The target was a MafI family immunity protein from Comamonadaceae, and the sequence used may represent a single domain of it. Its binding site was a largely helical surface on which acidic side chains lay among aromatic and aliphatic ones.

Target sequence: MTQEEELRQLANAFFRKLDKFHIDAIKEYVDHGESTLALEMLCDFLGDHGVVLSTFEYQEITRLGVLLDLDINDARLTYLQTLMTNH

The binder was an antibody Fv, with the following starting heavy (VH) and light (VL) sequences: VH: QVQLQQSGPGLVKPSQTLSLTCGISGDSVSSSSSRWNWLRQSPSRGLEWLGRTYYKDSWQNDYAVSMKSRITINPDTSRNQFSLQLNSVTPEDTAVYYCARAGRSTGGGRRYGLDVWGRGTLVTVSS VL: QSVLTQPPSASGTPGQRVTISCSGSSSNIGGFPVNWYQQVPGKPPKLLIYYTNNRASGVSDRFSGSKSGTSASLAISGLQSEDEADYYCEARDSSVKGQVFGGGTKLTVL

Co-folded model of the target and the binder:
């Protein structure tokens, strides 16, 4: 599965946590050669809406971030880590 | 420092093809971090994005839906440039045409907007 | 007709703060980052703000950008005579499948 396909699937997995329009905007950039930008947008939407993340969701975001050469010390990723369930 | 140099004729007859070239210095047309755009500006239509070319695993093109049937943007790696061809022009295609780069910060950071622009070329479509 | 709506003009006196609005829809500003450009007569546009609120290299911290919902705003503080120019907002639009621009705002410094 390509990184584009994986990122589309990850975006779709948030259908209960983000508005459809936000998910569609992320997929628009994936489909037009801007997957790193699309992942940055996903992180911003999750952070802005205070979305509670499962461990799996956070791990998938960071895994794809590394594959897309996103800075792993990016403040957005650090902030998203604080949104994970405390259990 | 990235710079863009535009060239091409400023007068084109209706029904003919408008052709412009944008030379690149300080970057490569095949850079995977850069996107190479054509735009135009006229009093009646304002700023319009026409399309782009870029390299990601292979050469890719994205064209504005309104232009898709008439536009071609081609890279030329040997001359480090990219071109615009717009077929079947009418007087409504009279505008200042710009080439522009959308870059990305080092380390896969945020994509810039159109951060480097050519000086513009006025193209008049008239008999 | 521009897809993004800007006021055709704005004005202020030196030292004032001016804001320029950019109104869009869910197909553009609602989901996509906004860029801002300054254009001095006779010159190409110059990038001021990218990804909604980041200043381009060499741009004064007097310029700032923001967005809320389907609208974006460019703020210019400490207005100076050299700020007199046309200002354009830009974002991707999913219906057009490309970049769209505002109609531009001519800023006059009185």

Residues were numbered sequentially along each chain, not by an antibody scheme. Binder residues are marked heavy or light, and all others belong to the target. In the starting model, the heavy chain gathered around target H32, G33 and E34 and reached E4, T36 and E40. The light chain covered target F21, A25, E28, Y29, H32, L37, M41 and D44.

Each candidate carried one substitution and was compared with the parent, the best design at that point. All structures, and all gains, losses and ties in binding, were computed rather than measured.

## Candidate 1: light position 51

The substitution of Y to F at light position 51, in CDR-L2, was predicted to impair binding severely. The tyrosine had rested against target L37, M41 and D44 and formed a hydrogen bond with D44. Phenylalanine keeps the ring but lacks the hydroxyl, so loss of that bond was a plausible cause. The complex could not be modelled with confidence, however, and the new contacts remained unknown. The starting design stayed the parent.

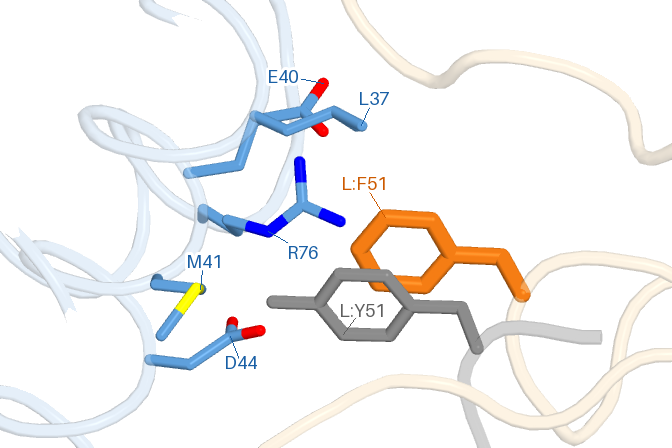
Light Y to F at position 51 near target L37, E40, M41, D44 and R76, with the old side chain gray, the new one orange and target residues blue, as in all close-ups. Each close-up shows one of several predicted models, with close polar atoms joined by dashes; some don't hold up in repeat predictions, and the text doesn't count them.

## Candidate 2: light position 30

With G to R at light position 30, in CDR-L1, computed binding went up sharply. Glycine had only grazed target F21 and H22, whereas arginine lay against F21 and formed a salt bridge with D19. Its long, positively charged side chain probably suited a spot where an aromatic ring sat close to a carboxylate. Light F32 lost contact with target M41, but the balance was favorable and this candidate became the parent.

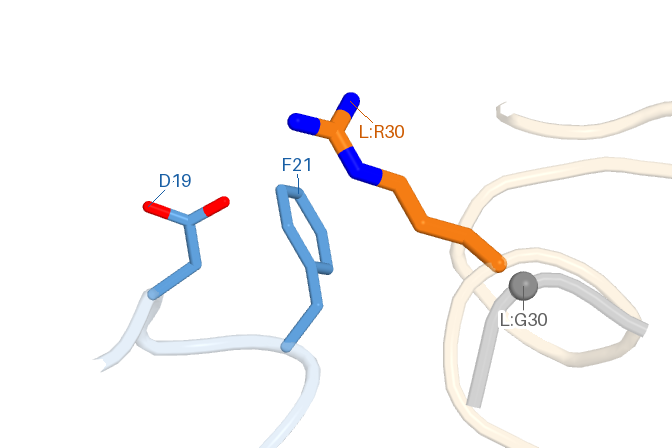
Light G to R at position 30, with target D19 and F21.

## Candidate 3: light position 92

Changing R to Y at light position 92, in CDR-L3, was predicted to improve binding. Both side chains contacted target E28, Y29 and H32. Arginine had made a salt bridge with E28 and a hydrogen bond with H32, while tyrosine made a hydrogen bond with E28. A flat, less flexible ring may have fitted this partly aromatic patch better while still offering the glutamate a polar partner.

The heavy chain also adjusted. Heavy R52 gained contacts with target H32, heavy Y54 lost its contacts with H32 and G33, and heavy R110 switched its salt bridge from D44 to E40. The gain was therefore not necessarily local. The substitution was carried forward.

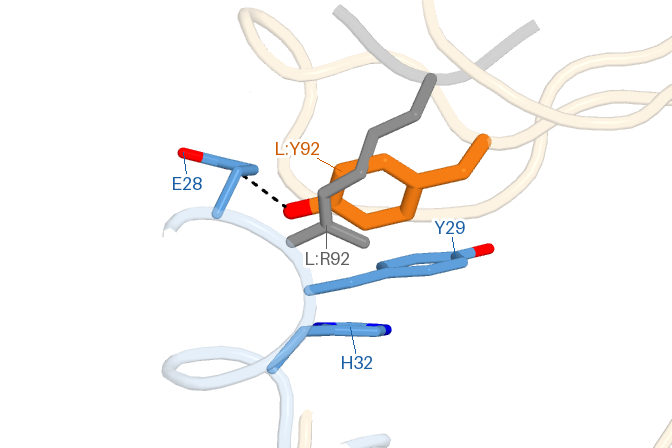
Light R to Y at position 92, with target E28, Y29 and H32.

## Candidate 4: light position 33

The candidate with P to I at light position 33, in CDR-L1, was predicted to bind more tightly. Proline had made only marginal contact with target Y29, L37 and M41. Isoleucine settled against L37, and its backbone formed a hydrogen bond with Y29. Unlike proline, it has a backbone NH to donate, and its branched hydrocarbon side chain suits a leucine neighbor, so either feature could have contributed. Although contact between light F32 and target M41 was absent from this model, the candidate became the parent.

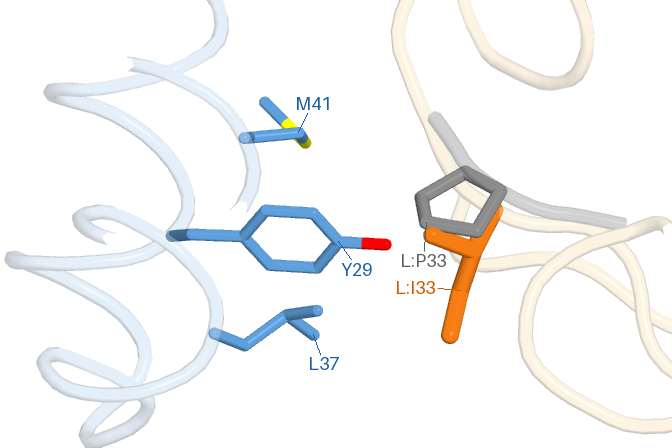
Light P to I at position 33, with target Y29, L37 and M41.

## Candidate 5: heavy position 110

The substitution of R to E at heavy position 110, in CDR-H3, left computed binding about the same. Arginine had formed salt bridges with target E40 and D74, but also lay near the like charge of R76. Glutamate made no persistent contact. Heavy R111 took over both a salt bridge with E40 and the proximity to R76, which may explain why the charge reversal was tolerated. The parent was retained.

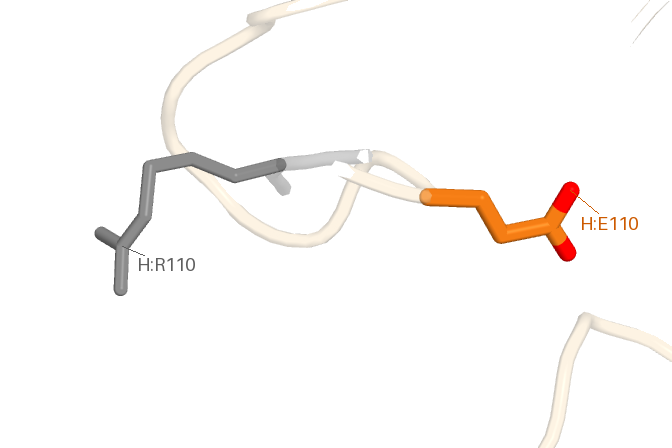
Heavy R to E at position 110, with the old binder laid onto the new pose and no target residue close enough to be drawn.

## Candidate 6: heavy position 112

Computed binding was essentially unchanged by Y to Q at heavy position 112, also in CDR-H3. Neither residue held a consistent contact with the target, so exchanging an aromatic ring for a polar amide apparently removed and added little at the interface. The substitution was not kept.

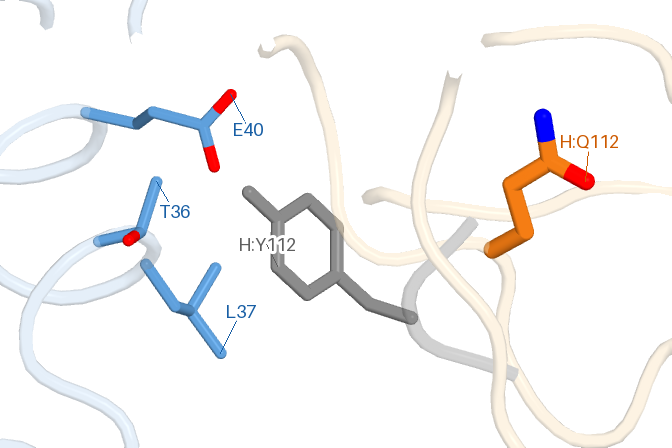
Heavy Y to Q at position 112, with target T36, L37 and E40.

## Candidate 7: light position 32

With F to L at light position 32, in CDR-L1, the Fv was predicted to bind much more weakly. Phenylalanine had spanned target A25, E28 and Y29, which lie about one helical turn apart, but leucine reached only Y29. New contacts from light I33 to target Y29 and M41 did not compensate. Hydrophobic character alone seemed insufficient, with the shorter, branched side chain unable to cover the same surface. The parent was unchanged.

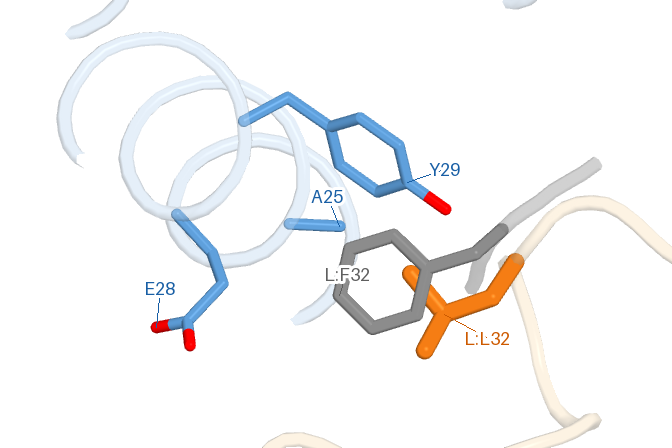
Light F to L at position 32, with target A25, E28 and Y29.

## Candidate 8: light position 51

Computed binding went down with Y to R at light position 51. In this parent, tyrosine lay against target L37, E40 and D44 and hydrogen bonded with D44. Arginine gave up these contacts for a salt bridge with E40, which brought its charge close to target R76. Light Y92 also lost contact with target Y29, while heavy R110 moved away from R76 and touched T36. The new ion pair apparently could not replace the ring and its hydrogen bond, and the candidate was set aside.

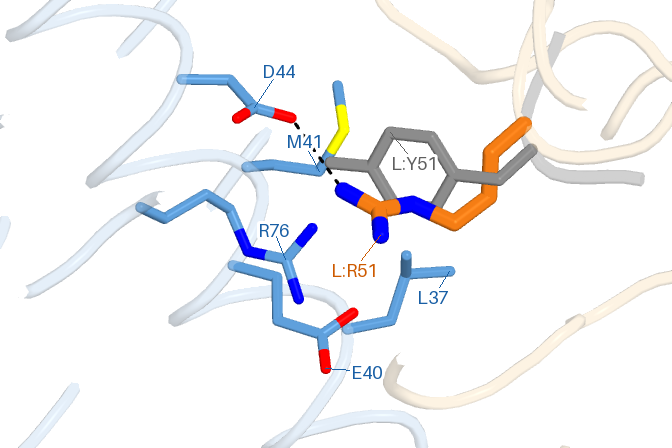
Light Y to R at position 51, with target L37, E40, M41, D44 and R76.

## Candidate 9: heavy position 106

Changing T to P at heavy position 106, in CDR-H3, was predicted to have little effect on binding. Neither residue engaged the target in a sustained way, and the loop appeared to accept proline's restricted backbone. Light Y51 lost contact with target E40 at no evident cost. The parent was retained.

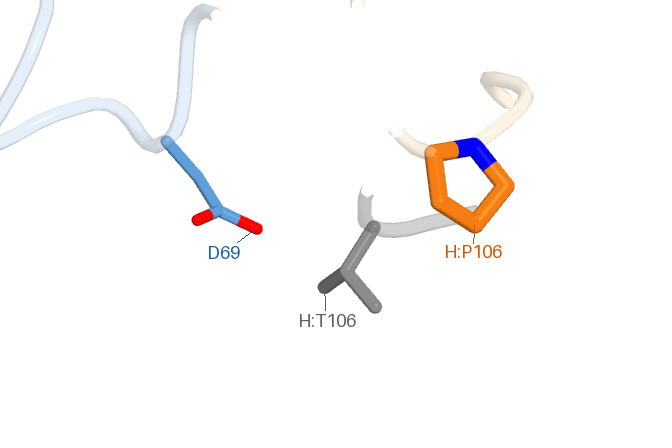
Heavy T to P at position 106, with target D69.

## Candidate 10: light position 32

The substitution of F to S at light position 32 was predicted to impair binding greatly. Like leucine, the small polar serine touched target Y29 but left A25 and E28 uncovered. Heavy R110 gained contact with target T36 and moved away from R76, without rescuing the candidate. The shared loss suggested that this position needed enough reach to span the patch, and phenylalanine was kept.

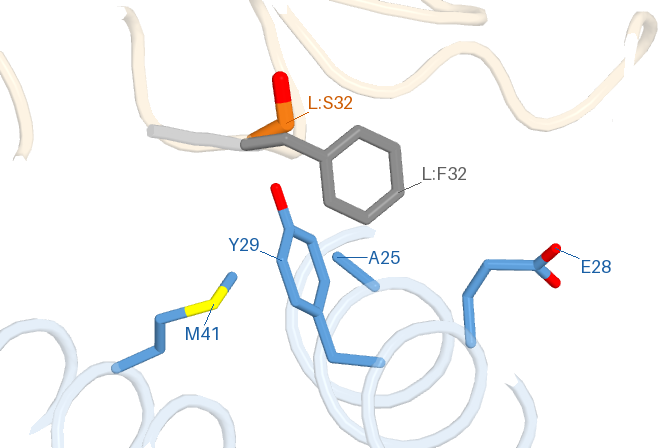
Light F to S at position 32, with target A25, E28, Y29 and M41.

## Candidate 11: heavy position 52

Computed binding fell steeply with R to H at heavy position 52, in CDR-H2. Arginine had lain against target H32, hydrogen bonded with its backbone and formed a salt bridge with E34. Histidine, which is shorter and mostly uncharged at neutral pH, only brushed H32. Heavy R35 picked up the backbone hydrogen bond and further contact with E34, and light S26 touched target F21, but light Y92 lost contact with Y29. Arginine's combination of length and charge was probably what this loop of the target required. The substitution was discarded.

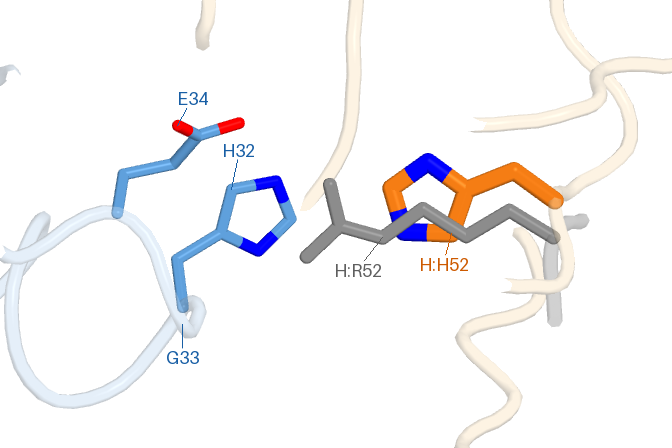
Heavy R to H at position 52, with target H32, G33 and E34.

## Candidate 12: light position 33

The candidate with I to R at light position 33 was predicted to bind far more weakly. Arginine formed a salt bridge with target D44, but both the contact with L37 and the backbone hydrogen bond with Y29 disappeared. Since arginine also has a backbone NH, that group alone did not secure the bond. A compact nonpolar side chain probably seated the loop better than a long charged one reaching for D44. Isoleucine was retained.

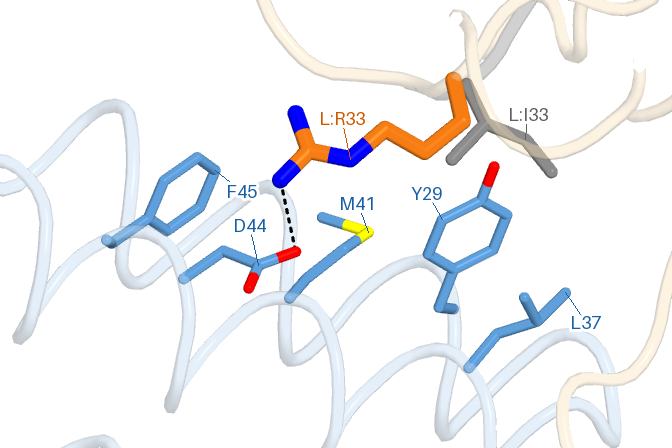
Light I to R at position 33, with target Y29, L37, M41, D44 and F45.

## Candidate 13: light position 51

Y to F at light position 51, now made in a parent with three light-chain substitutions, was predicted to impair binding. The ring stayed against target L37 and E40 and added M41, but lost all contact with D44, including the hydrogen bond. Light Y92 also lost contact with target Y29. Because the two side chains differ only by a hydroxyl, the result pointed to that group's bond with D44 as a useful anchor. Tyrosine was kept.

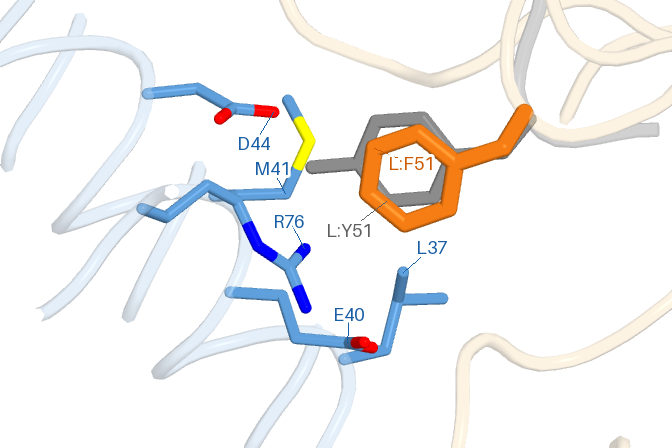
Light Y to F at position 51, with target L37, E40, M41, D44 and R76.

## Candidate 14: light position 51

With Y to I at light position 51, computed binding went down. Isoleucine made only glancing contact with target L37 and E40 and offered D44 no hydrogen bond. Light I33 gained contact with target M41, while light Y92 again lost Y29. The hydrogen bond with D44 was missing from every replacement modelled with confidence here, consistent with a need for tyrosine's hydroxyl. The parent stood.

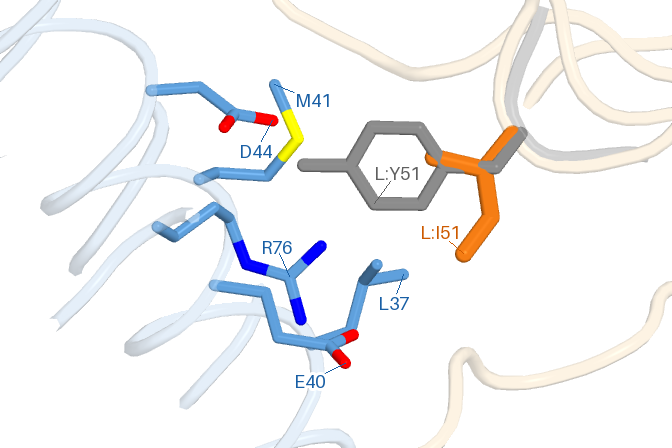
Light Y to I at position 51, with target L37, E40, M41, D44 and R76.

## Candidate 15: light position 92

Reverting Y to R at light position 92 gave an Fv predicted to bind more weakly. Arginine kept contact with target E28, Y29 and H32 and restored its salt bridge with E28 and hydrogen bond with H32, so the local contacts did not explain the decline. Elsewhere, heavy R52 and heavy D62 no longer rested against target H32, nor light Y51 against D44. New contacts of heavy Y54, heavy R104 and light S26 with target G33, D69 and F21, respectively, did not make up the difference. Tyrosine may have supported a better fit of both chains around H32, and it was retained.

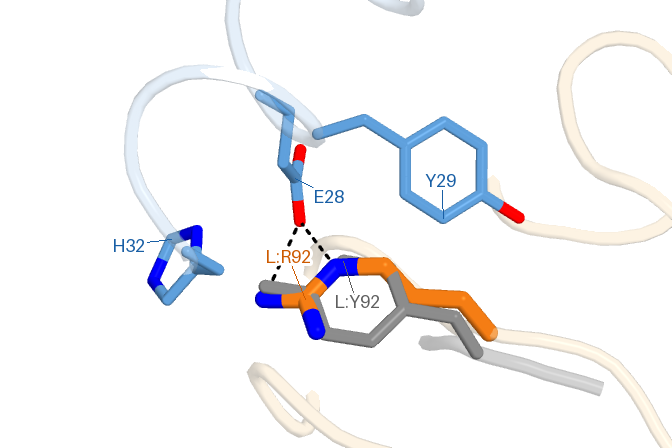
Light Y to R at position 92, with target E28, Y29 and H32.

## Candidate 16: light position 32

Computed binding held about level with F to M at light position 32. Methionine preserved the contacts with target A25, E28 and Y29, while light Y51 exchanged contact with E40 for M41. Its long, flexible, nonpolar side chain covered the patch that leucine and serine had not, suggesting that reach mattered more than aromaticity. With no clear gain, the parent was kept.

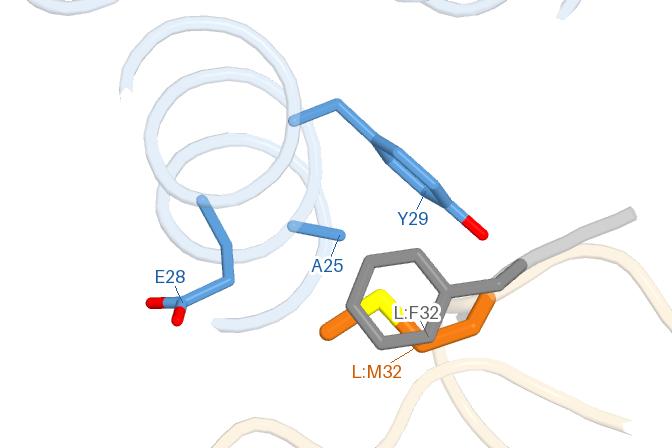
Light F to M at position 32, with target A25, E28 and Y29.

## Final design and preferences of the target

The best design overall was candidate 4, which combined G to R at position 30, P to I at position 33 and R to Y at position 92, all in the light chain. It was predicted to bind much more tightly than the starting Fv, and its interface was modelled with confidence.

Final sequences: VH: QVQLQQSGPGLVKPSQTLSLTCGISGDSVSSSSSRWNWLRQSPSRGLEWLGRTYYKDSWQNDYAVSMKSRITINPDTSRNQFSLQLNSVTPEDTAVYYCARAGRSTGGGRRYGLDVWGRGTLVTVSS VL: QSVLTQPPSASGTPGQRVTISCSGSSSNIRGFIVNWYQQVPGKPPKLLIYYTNNRASGVSDRFSGSKSGTSASLAISGLQSEDEADYYCEAYDSSVKGQVFGGGTKLTVL

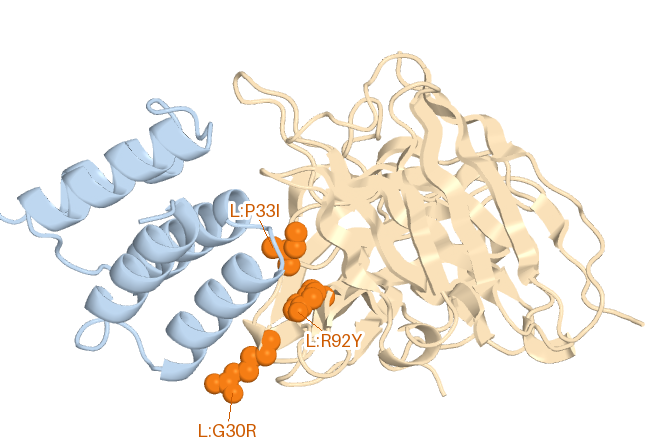
The final complex, with the target pale blue, the binder pale orange and the side chains that differ from the start shown as orange spheres.

The predictions favored close coverage of the target's helical surface by the light chain. Light position 32 needed a long nonpolar side chain, phenylalanine or methionine, across target A25, E28 and Y29. Light position 33 did best with isoleucine against L37 and its backbone bonded to Y29. Tyrosine was preferred at light position 51, where it hydrogen bonded with D44, and at light position 92, where it met E28, Y29 and H32. Arginine was favored over glycine at light position 30. Its contact with F21 persisted in the final model, although the salt bridge with D19 did not.

On the heavy chain, the predictions favored arginine at position 52 to engage target H32 and E34. Heavy R35 also paired with E34 but was not varied. Heavy positions 106, 110 and 112 each tolerated the one substitution tried, without benefit.

The predictions argued against shorter side chains at light position 32 or heavy position 52, and against removing the hydroxyl at light position 51. They also disfavored adding positive charge simply because the site is acidic. Arginine formed a salt bridge at light positions 33, 51 and 92, yet in each case was predicted to bind more weakly than the uncharged residue that fitted there.